Designing an antibody Fv against a DUF2493 domain-containing protein

The target is a DUF2493 domain-containing protein: MKVLVTGGRNYKNYAEVCRTLGQLYNQYGITLLIHGGADGADKLCDMWAKGVGVHTCRVDALWHHYDLAAGFKRNSVMLLLQPDLVVAFPGGSGTASMVQLAEKANLPIEKVL

The starting Fv, numbered sequentially along each chain: VH: EVQLVESGGGLVQPGGSLRLSCAASGFPGDDGLVHWVRQAPGKGLEWVGLIFPDEGIKIYDPKFQDRATISADNSKNTAYLQMNSLRAEDTAVYYCARNNRNYVRYWGQGTLVTVSS VL: DIQMTQSPSSLSASVGDRVTITCRASRDKRRLKNWYQQKPGKAPKVLIYYSKKLAEGVPSRFSGSGSGTDYTLTISSLQPEDFATYYCLQGYDETVTFGQGTKVEIK

Predicted structure:
Amino acid sequence: MKVLVTGGRNYKNYAEVCRTLGQLYNQYGITLLIHGGADGADKLCDMWAKGVGVHTCRVDALWHHYDLAAGFKRNSVMLLLQPDLVVAFPGGSGTASMVQLAEKANLPIEKVL
Amino acid sequence: EVQLVESGGGLVQPGGSLRLSCAASGFPGDDGLVHWVRQAPGKGLEWVGLIFPDEGIKIYDPKFQDRATISADNSKNTAYLQMNSLRAEDTAVYYCARNNRNYVRYWGQGTLVTVSS
Amino acid sequence: DIQMTQSPSSLSASVGDRVTITCRASRDKRRLKNWYQQKPGKAPKVLIYYSKKLAEGVPSRFSGSGSGTDYTLTISSLQPEDFATYYCLQGYDETVTFGQGTKVEIK
């Protein structure tokens, strides 16, 4: 299962990251963790994946080049990897944008409260 | 000639809704996003949100997240702003604006929304 | 979230004066740093983009400076048509914020 994660830059609940991703890993397996390379949820999920030996794909946003569109373009590139599931941790406008893209692509979304 | 024309303003009662239109014409096609900006009488500019019309992706200022909806109809080259649960402080001139490659360059003339009983 | 402080909120000046308006942001993550002019009853007009670049058709008496959290608009010699309200704008991630405005009035 390829899992795309998103969430806030200030998200700090590593226990919840481990619970959510750990359950998916144990139930389905995770072959690739895809994230936007931001602070917060992305960093915590990356840390979890490296700790358990799951491969990661980090796609950075080019904020200085694309400005307002950088987050959206980065998120669209992540969808080219054809994730099987999007896991959305609590977040702001960037997380909401990723969820909108996933909904448009008819991808399953697990929203973490 | 590049034009943005807002419409749908007028008098609305408190608790009501507004639905504004922003019709675009003459655009080259290298700009992909539309802003909504408002200005209360005698006050400054306030950003409401934006849409990427081709992708349908919407971003809002958190102040408006719960009661604003931005949408687009690409067949009509038109973007929309819907706001619900209107209050007196929502009285403003509402502008649509569009980027060129580098900055928000094109602005409509604005449409006035008055929220009054 | 980004916090924007524009100063001064108003000023009085004479034709020919040098005018400086400052915008301070709580964070600097972006090149999107613009200045707008607005006259009563009109839509805003862009003057400066990316902190320093003149928009098309803008007179050279307008200039921008700064690249961090503080950036400025300067009018080297104020003209009668420059009495207006000026707004800064900065982006943060996918969102933008306007400064509260600076009204430039005749002294």

Every structure and binding outcome here is a prediction from modeling, not a measurement.

The first step swapped light leucine 32 to lysine and light glutamate 94 to leucine. Leu32, in CDR-L1, lay against target Asp67 and Leu68, while Glu94, in CDR-L3, only grazed a patch including target Trp63 and Phe72. The predicted effect was negative, so the starting design remained the baseline. No reliable bound arrangement emerged, and the two swaps could not be judged separately.

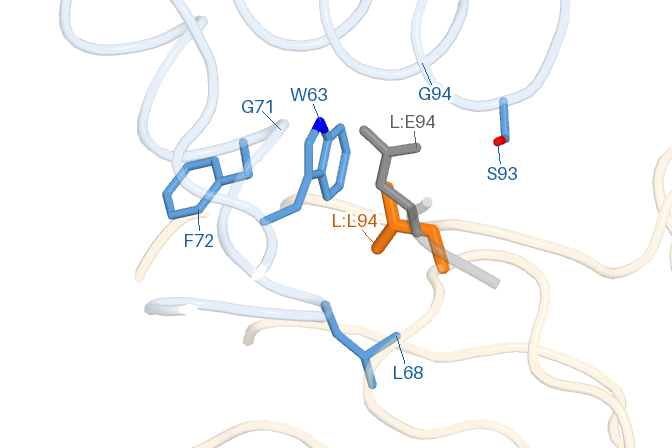
Light glutamate 94 to leucine, overlaid on the earlier pose near target Trp63, Leu68 and Phe72, with the old side chain gray, the new one orange and target residues blue. The close-ups each come from a single predicted structure, whose polar contacts are dashed; some don't hold up in repeat predictions, and the text doesn't count them.

The second step changed heavy isoleucine 57 to alanine. This CDR-H2 residue rested on target Phe72, Gln100 and Leu101. The swap was computed to be unfavorable and was dropped. The complex could not be modeled with confidence, plausibly because a lone methyl group could not cover that largely hydrophobic patch.

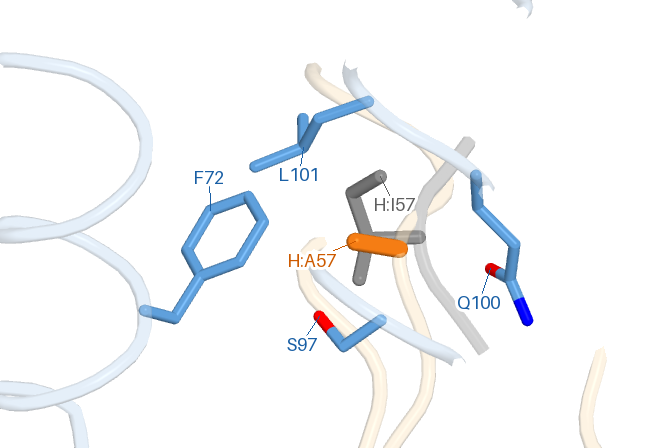
Heavy isoleucine 57 to alanine, with target Phe72, Ser97, Gln100 and Leu101.

Next came heavy isoleucine 59 to threonine, at a CDR-H2 position that touched target Ser97. Here the predicted effect was negative, and isoleucine stayed. There was no dependable structure to inspect. Threonine keeps the branched shape but is smaller and more polar, so the contact may have relied on nonpolar bulk.

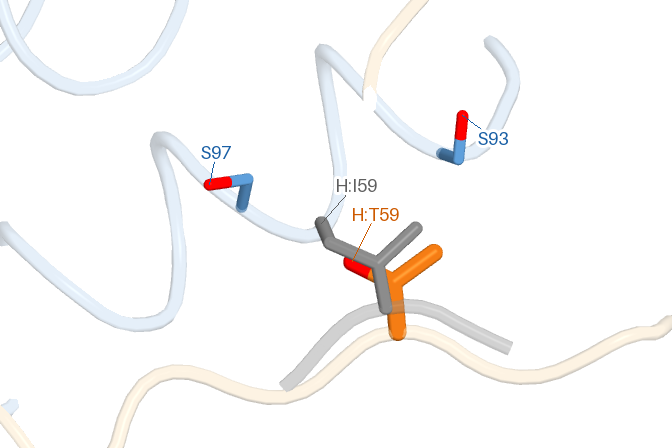
Heavy isoleucine 59 to threonine, beside target Ser93 and Ser97.

The fourth step combined heavy phenylalanine 52 to glycine with heavy glycine 56 to asparagine, both in CDR-H2. Phe52 packed against target Ala69 and Phe72, and Gly56 just brushed target Gln100. The pair was computed to be unfavorable and was discarded. Its placement on the target was uncertain. Removing the entire side chain at heavy 52 could have left a gap or loosened the loop, though neither swap was tested alone.

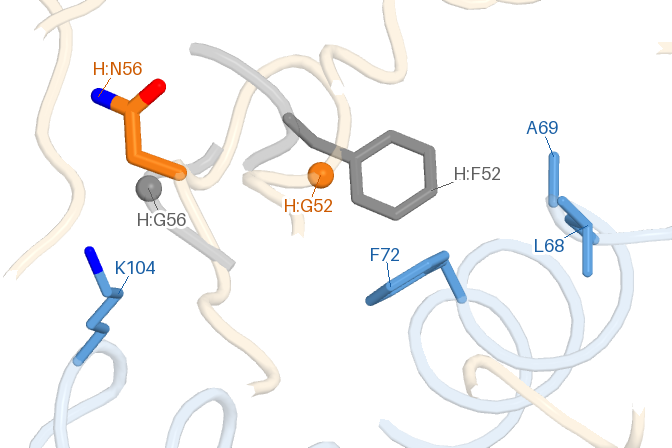
Heavy phenylalanine 52 to glycine and glycine 56 to asparagine, with target Ala69, Phe72 and Lys104.

The fifth step made heavy isoleucine 57 to serine and heavy lysine 58 to leucine. Ile57 covered the target's Phe72 patch, and the backbone of Lys58 hydrogen-bonded to target Gln100. The predicted effect was negative, leaving the baseline unchanged. No convincing complex formed in the model. Since a backbone bond need not depend on the side chain, the small serine was the likelier culprit, in line with the alanine result.

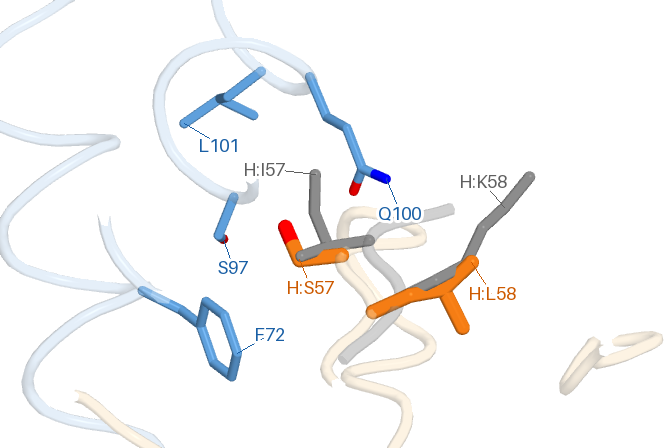
Heavy isoleucine 57 to serine and lysine 58 to leucine, near target Phe72, Gln100 and Leu101.

Heavy aspartate 54 to tyrosine was then paired with light aspartate 93 to glycine. Asp54 had no steady partner, whereas Asp93, in CDR-L3, lay against target Arg9 and Trp63 and formed a salt bridge with the arginine. This combination was computed to be unfavorable and was set aside. It gave no trustworthy pose. Losing the salt bridge was a reasonable suspect, although the bulky tyrosine may have contributed.

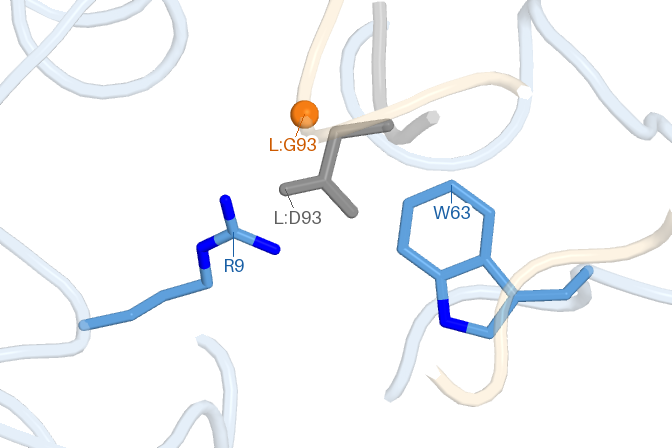
Light aspartate 93 to glycine, beside target Arg9 and Trp63.

The seventh step brought heavy phenylalanine 52 to asparagine and light aspartate 93 to glutamate. The old residues had contacted target Ala69 and Phe72, and target Arg9 and Trp63, respectively. The predicted effect was positive, and both swaps entered the baseline.

Glu93 gave up packing on Trp63 but kept the salt bridge, adding hydrogen bonds to target Ser93 and the backbone of target Gly94. Its extra methylene probably let the acid reach both the arginine and these polar groups. Asn52 still touched Phe72, which heavy Leu33 and Leu50 now also contacted. Heavy Asp31 gained a salt bridge to target Lys73, while heavy Glu55 lost its contacts with target Phe72 and Lys104. With so much shifting, neither swap could take sole credit.

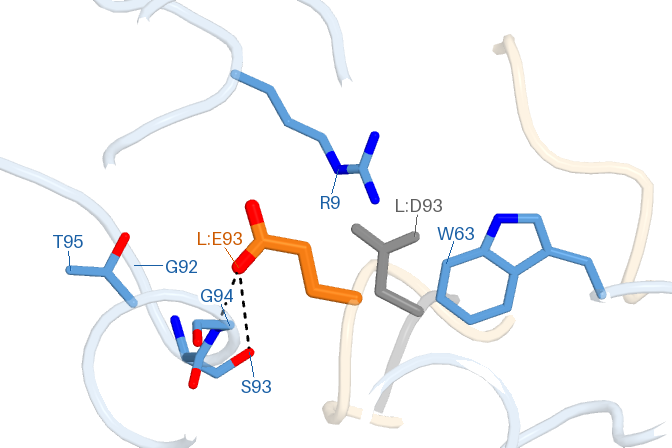
Light aspartate 93 to glutamate, with target Arg9, Trp63, Ser93 and Gly94.

The eighth step tried heavy isoleucine 57 to valine. By then Ile57 reached target Phe72, Ser97, Gln100, Leu101 and Lys104. The predicted effect was neutral, so the baseline kept isoleucine. Valine lost Leu101 and Lys104 but held the other contacts, suggesting that a branched hydrophobic side chain covering the middle of the patch was enough.

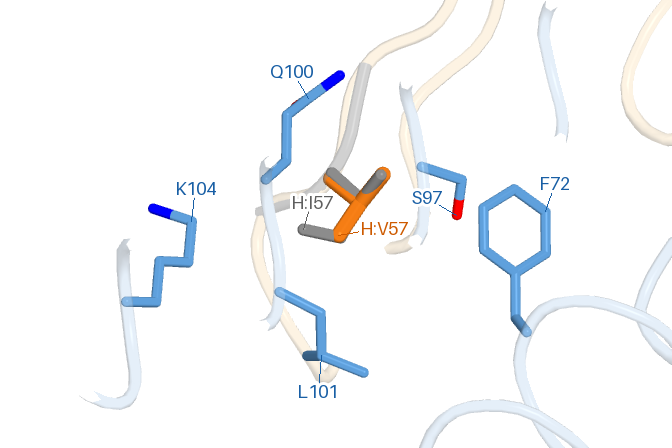
Heavy isoleucine 57 to valine, among target Phe72, Ser97, Gln100, Leu101 and Lys104.

Light leucine 32 to methionine followed, at a position now packed only against target Asp67. The swap was computed to make little difference and was not kept. Methionine reached target Leu68 as well, but that extra nonpolar contact apparently counted for little.

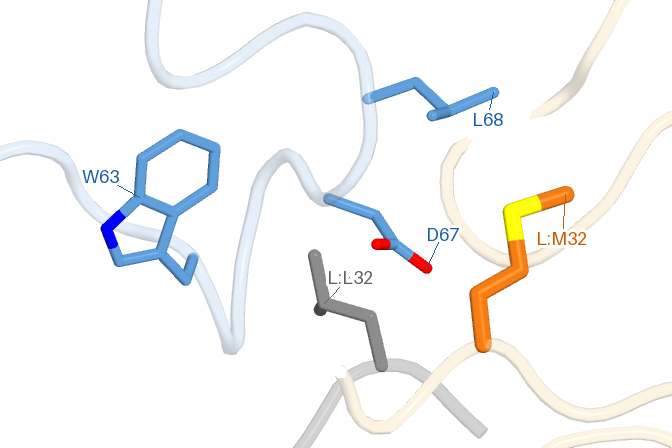
Light leucine 32 to methionine, near target Trp63, Asp67 and Leu68.

The tenth step joined heavy asparagine 102 to arginine with light leucine 32 to phenylalanine. Asn102, in CDR-H3, skimmed target Asp67, the same residue Leu32 leaned on. The predicted effect was roughly nil, and the baseline stood. Arg102 hydrogen-bonded to the backbone of target His64, and Phe32 spread over target Trp63, Asp67 and Leu68. Light Arg31, however, came close to target Arg9, and repulsion between them may have offset any gain.

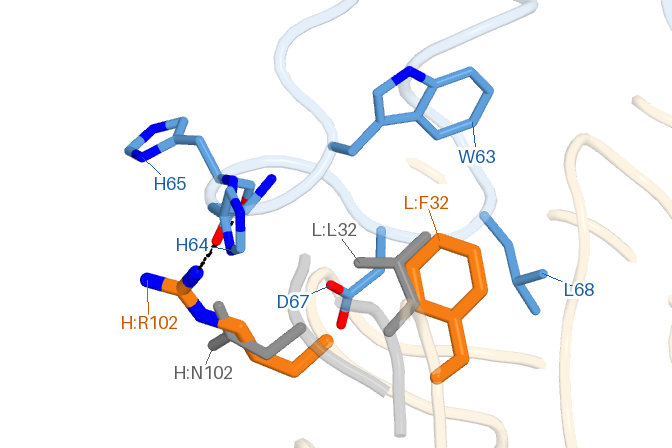
Light leucine 32 to phenylalanine and heavy asparagine 102 to arginine, with target Trp63, His64, Asp67 and Leu68.

The eleventh step swapped light leucine 32 to histidine, again replacing the side chain that rested on target Asp67. This was computed to be strongly favorable and became the new baseline.

His32 packed against target His64 and hydrogen-bonded to its backbone. Nearby, light Arg31 gained a salt bridge to target Asp67, and light Tyr50 bonded to the backbone of target His65. That evidently outweighed lost packing between heavy Asn52 and target Phe72, and between heavy Ile57 and target Lys104. Histidine offers a compact ring with hydrogen-bonding nitrogens, which leucine, methionine and phenylalanine lack. It probably suited the exposed backbone here and helped settle its neighbors.

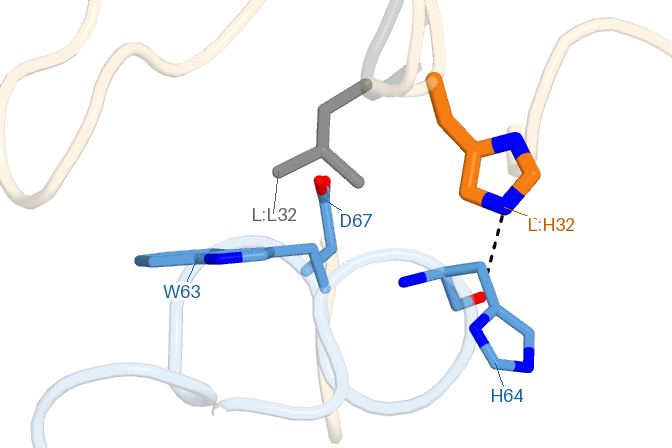
Light leucine 32 to histidine, beside target Trp63, His64 and Asp67.

Then came light arginine 31 to tryptophan with light tyrosine 50 to leucine. Arg31 lay on target Trp63 and paired with Asp67, while Tyr50, in CDR-L2, bonded to the backbone of target His65. The predicted effect was strongly negative, and both were rejected.

Trp31 packed on target Arg9 and Trp63, and Leu50 on target His64, but the old polar bonds were gone. Light His32 also lost its hold on His64, and light Glu94 left target Ser97, although heavy Leu33 picked up target Ala69. Nonpolar contact seemed a poor substitute for this network of bonds.

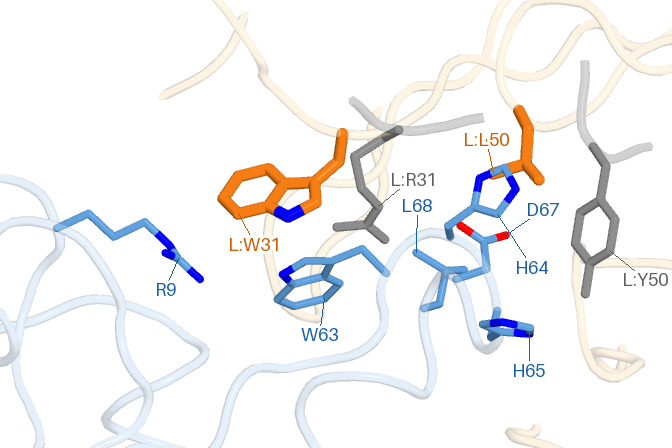
Light arginine 31 to tryptophan and tyrosine 50 to leucine, with target Arg9, Trp63, His64, His65 and Asp67.

The thirteenth step made heavy isoleucine 57 to lysine and heavy asparagine 102 to leucine. Ile57 sat on target Phe72, Ser97, Gln100 and Leu101, and Asn102 now hydrogen-bonded to the backbone of target His65. Together they were computed to be highly unfavorable, so the baseline held. No credible binding mode was found. A charge on the hydrophobic patch and a side chain unable to hydrogen-bond were both plausible causes.

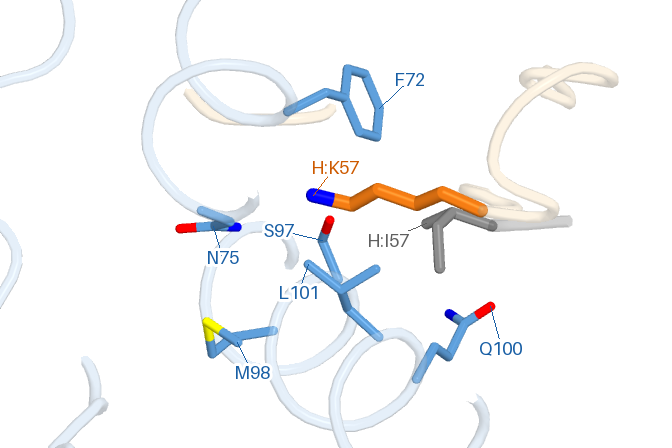
Heavy isoleucine 57 to lysine, overlaid on the earlier pose near target Phe72, Ser97, Gln100 and Leu101.

Heavy leucine 33 to tyrosine and light tyrosine 50 to tryptophan came next. Leu33, in CDR-H1, nestled against target Leu68 and Phe72, and Tyr50 still bonded to the backbone of target His65. The predicted effect was sharply negative, and neither was retained. The model could not place this variant confidently. Larger rings may have crowded the interface, and tryptophan also lacks tyrosine's hydroxyl.

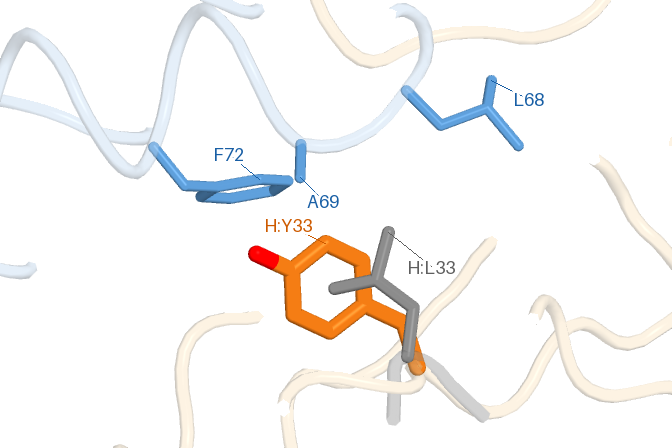
Heavy leucine 33 to tyrosine, beside target Leu68, Ala69 and Phe72.

The fifteenth step paired heavy asparagine 102 to tryptophan with light glutamate 93 to threonine. Asn102 bonded to the backbone of target His65, while Glu93 engaged target Arg9, Ser93 and Gly94. The result was computed to be very unfavorable and was abandoned. The pose was again unresolved. Short, uncharged threonine could not have kept the salt bridge, which may explain the loss, but the large tryptophan could equally have interfered.

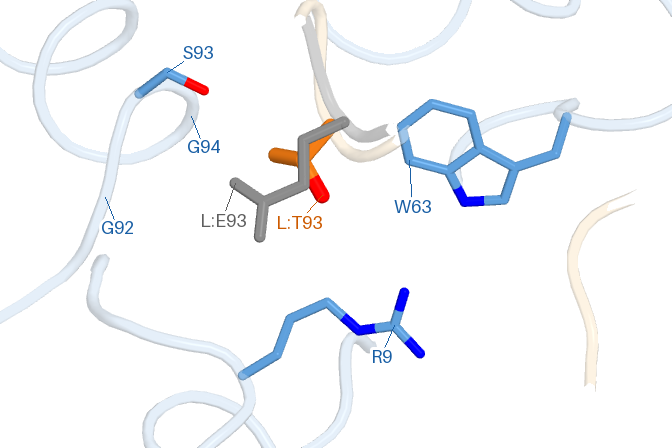
Light glutamate 93 to threonine, with target Arg9, Trp63, Ser93 and Gly94.

Heavy leucine 50 to valine altered a CDR-H2 residue that pressed on target Phe72. Its predicted effect was negligible, and leucine stayed. Valine hardly reached Phe72, and heavy Ile59 lost that contact too. Heavy Asn52 regained it, however, while heavy Leu33 met target Ala69 and heavy Ile57 met target Lys104. The neighbors appeared to compensate.

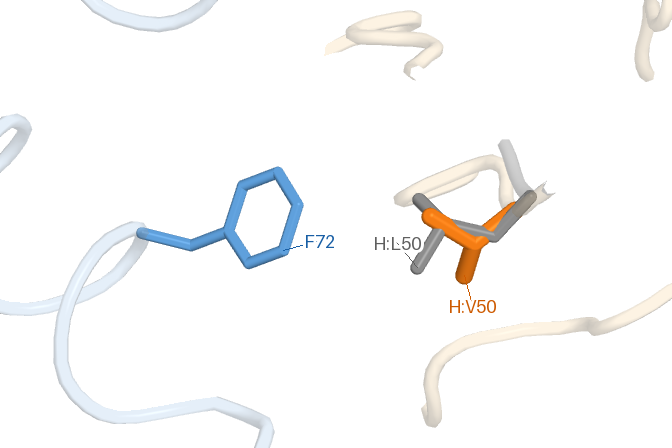
Heavy leucine 50 to valine, next to target Phe72.

The seventeenth step combined heavy glycine 56 to aspartate with light threonine 95 to serine. Gly56 only grazed target Gln100 and Lys104, and Thr95, in CDR-L3, made similarly faint contact with target Ser93. The pair was computed to be favorable and was carried forward.

Ser95 hydrogen-bonded to target Ser93 through its own backbone, while Asp56 remained peripheral, with no salt bridge to Lys104. Heavy Ile59 gained packing on target Ala96, and heavy Asn102 formed a backbone-to-backbone bond with target Leu68. Light Glu94 traded a bond to target Gly94 for packing on target Gly71. A subtle reseating of the loops was a possible explanation, but the contacts did not show which swap was responsible.

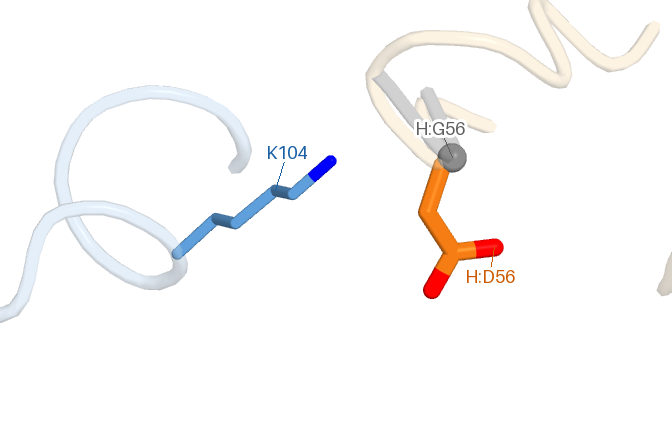
Heavy glycine 56 to aspartate, near target Lys104.

That baseline was the best design overall, with a confidently modeled interface and far better predicted binding than the start. It carried heavy Asn52 and Asp56, and light His32, Glu93 and Ser95: VH: EVQLVESGGGLVQPGGSLRLSCAASGFPGDDGLVHWVRQAPGKGLEWVGLINPDEDIKIYDPKFQDRATISADNSKNTAYLQMNSLRAEDTAVYYCARNNRNYVRYWGQGTLVTVSS VL: DIQMTQSPSSLSASVGDRVTITCRASRDKRRHKNWYQQKPGKAPKVLIYYSKKLAEGVPSRFSGSGSGTDYTLTISSLQPEDFATYYCLQGYEESVTFGQGTKVEIK

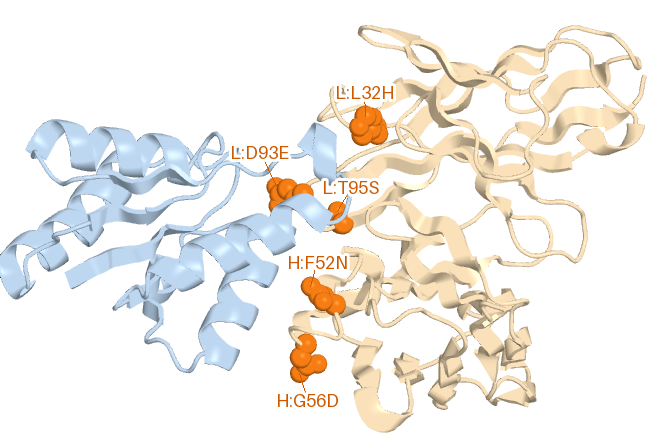
The final complex, with the target pale blue, the binder pale orange and side chains that differ from the start as orange spheres.

Against this target, the predictions favor hydrophobic cover around its Phe72 and polar partners on the neighboring surfaces. The cover comes from a branched aliphatic residue at heavy 57, isoleucine or valine, with leucine at heavy 33 and isoleucine at heavy 59 alongside. Heavy 52 need not be aromatic, and heavy 50 tolerates valine. Along target Trp63 to Leu68, the predictions favor hydrogen bonds and charge pairing: above all histidine at light 32, supported by light Arg31, light Tyr50 and heavy Asn102. Target Arg9 is best met by an acid at light 93, with glutamate also reaching target Ser93 and Gly94.

The predictions argue against shrinking heavy 57 to alanine or replacing heavy 59 with threonine. On the weaker evidence of paired swaps, they also disfavor serine or lysine at heavy 57, removing the acid at light 93, and trading the polar contacts at light 31, light 50 and heavy 102 for nonpolar bulk.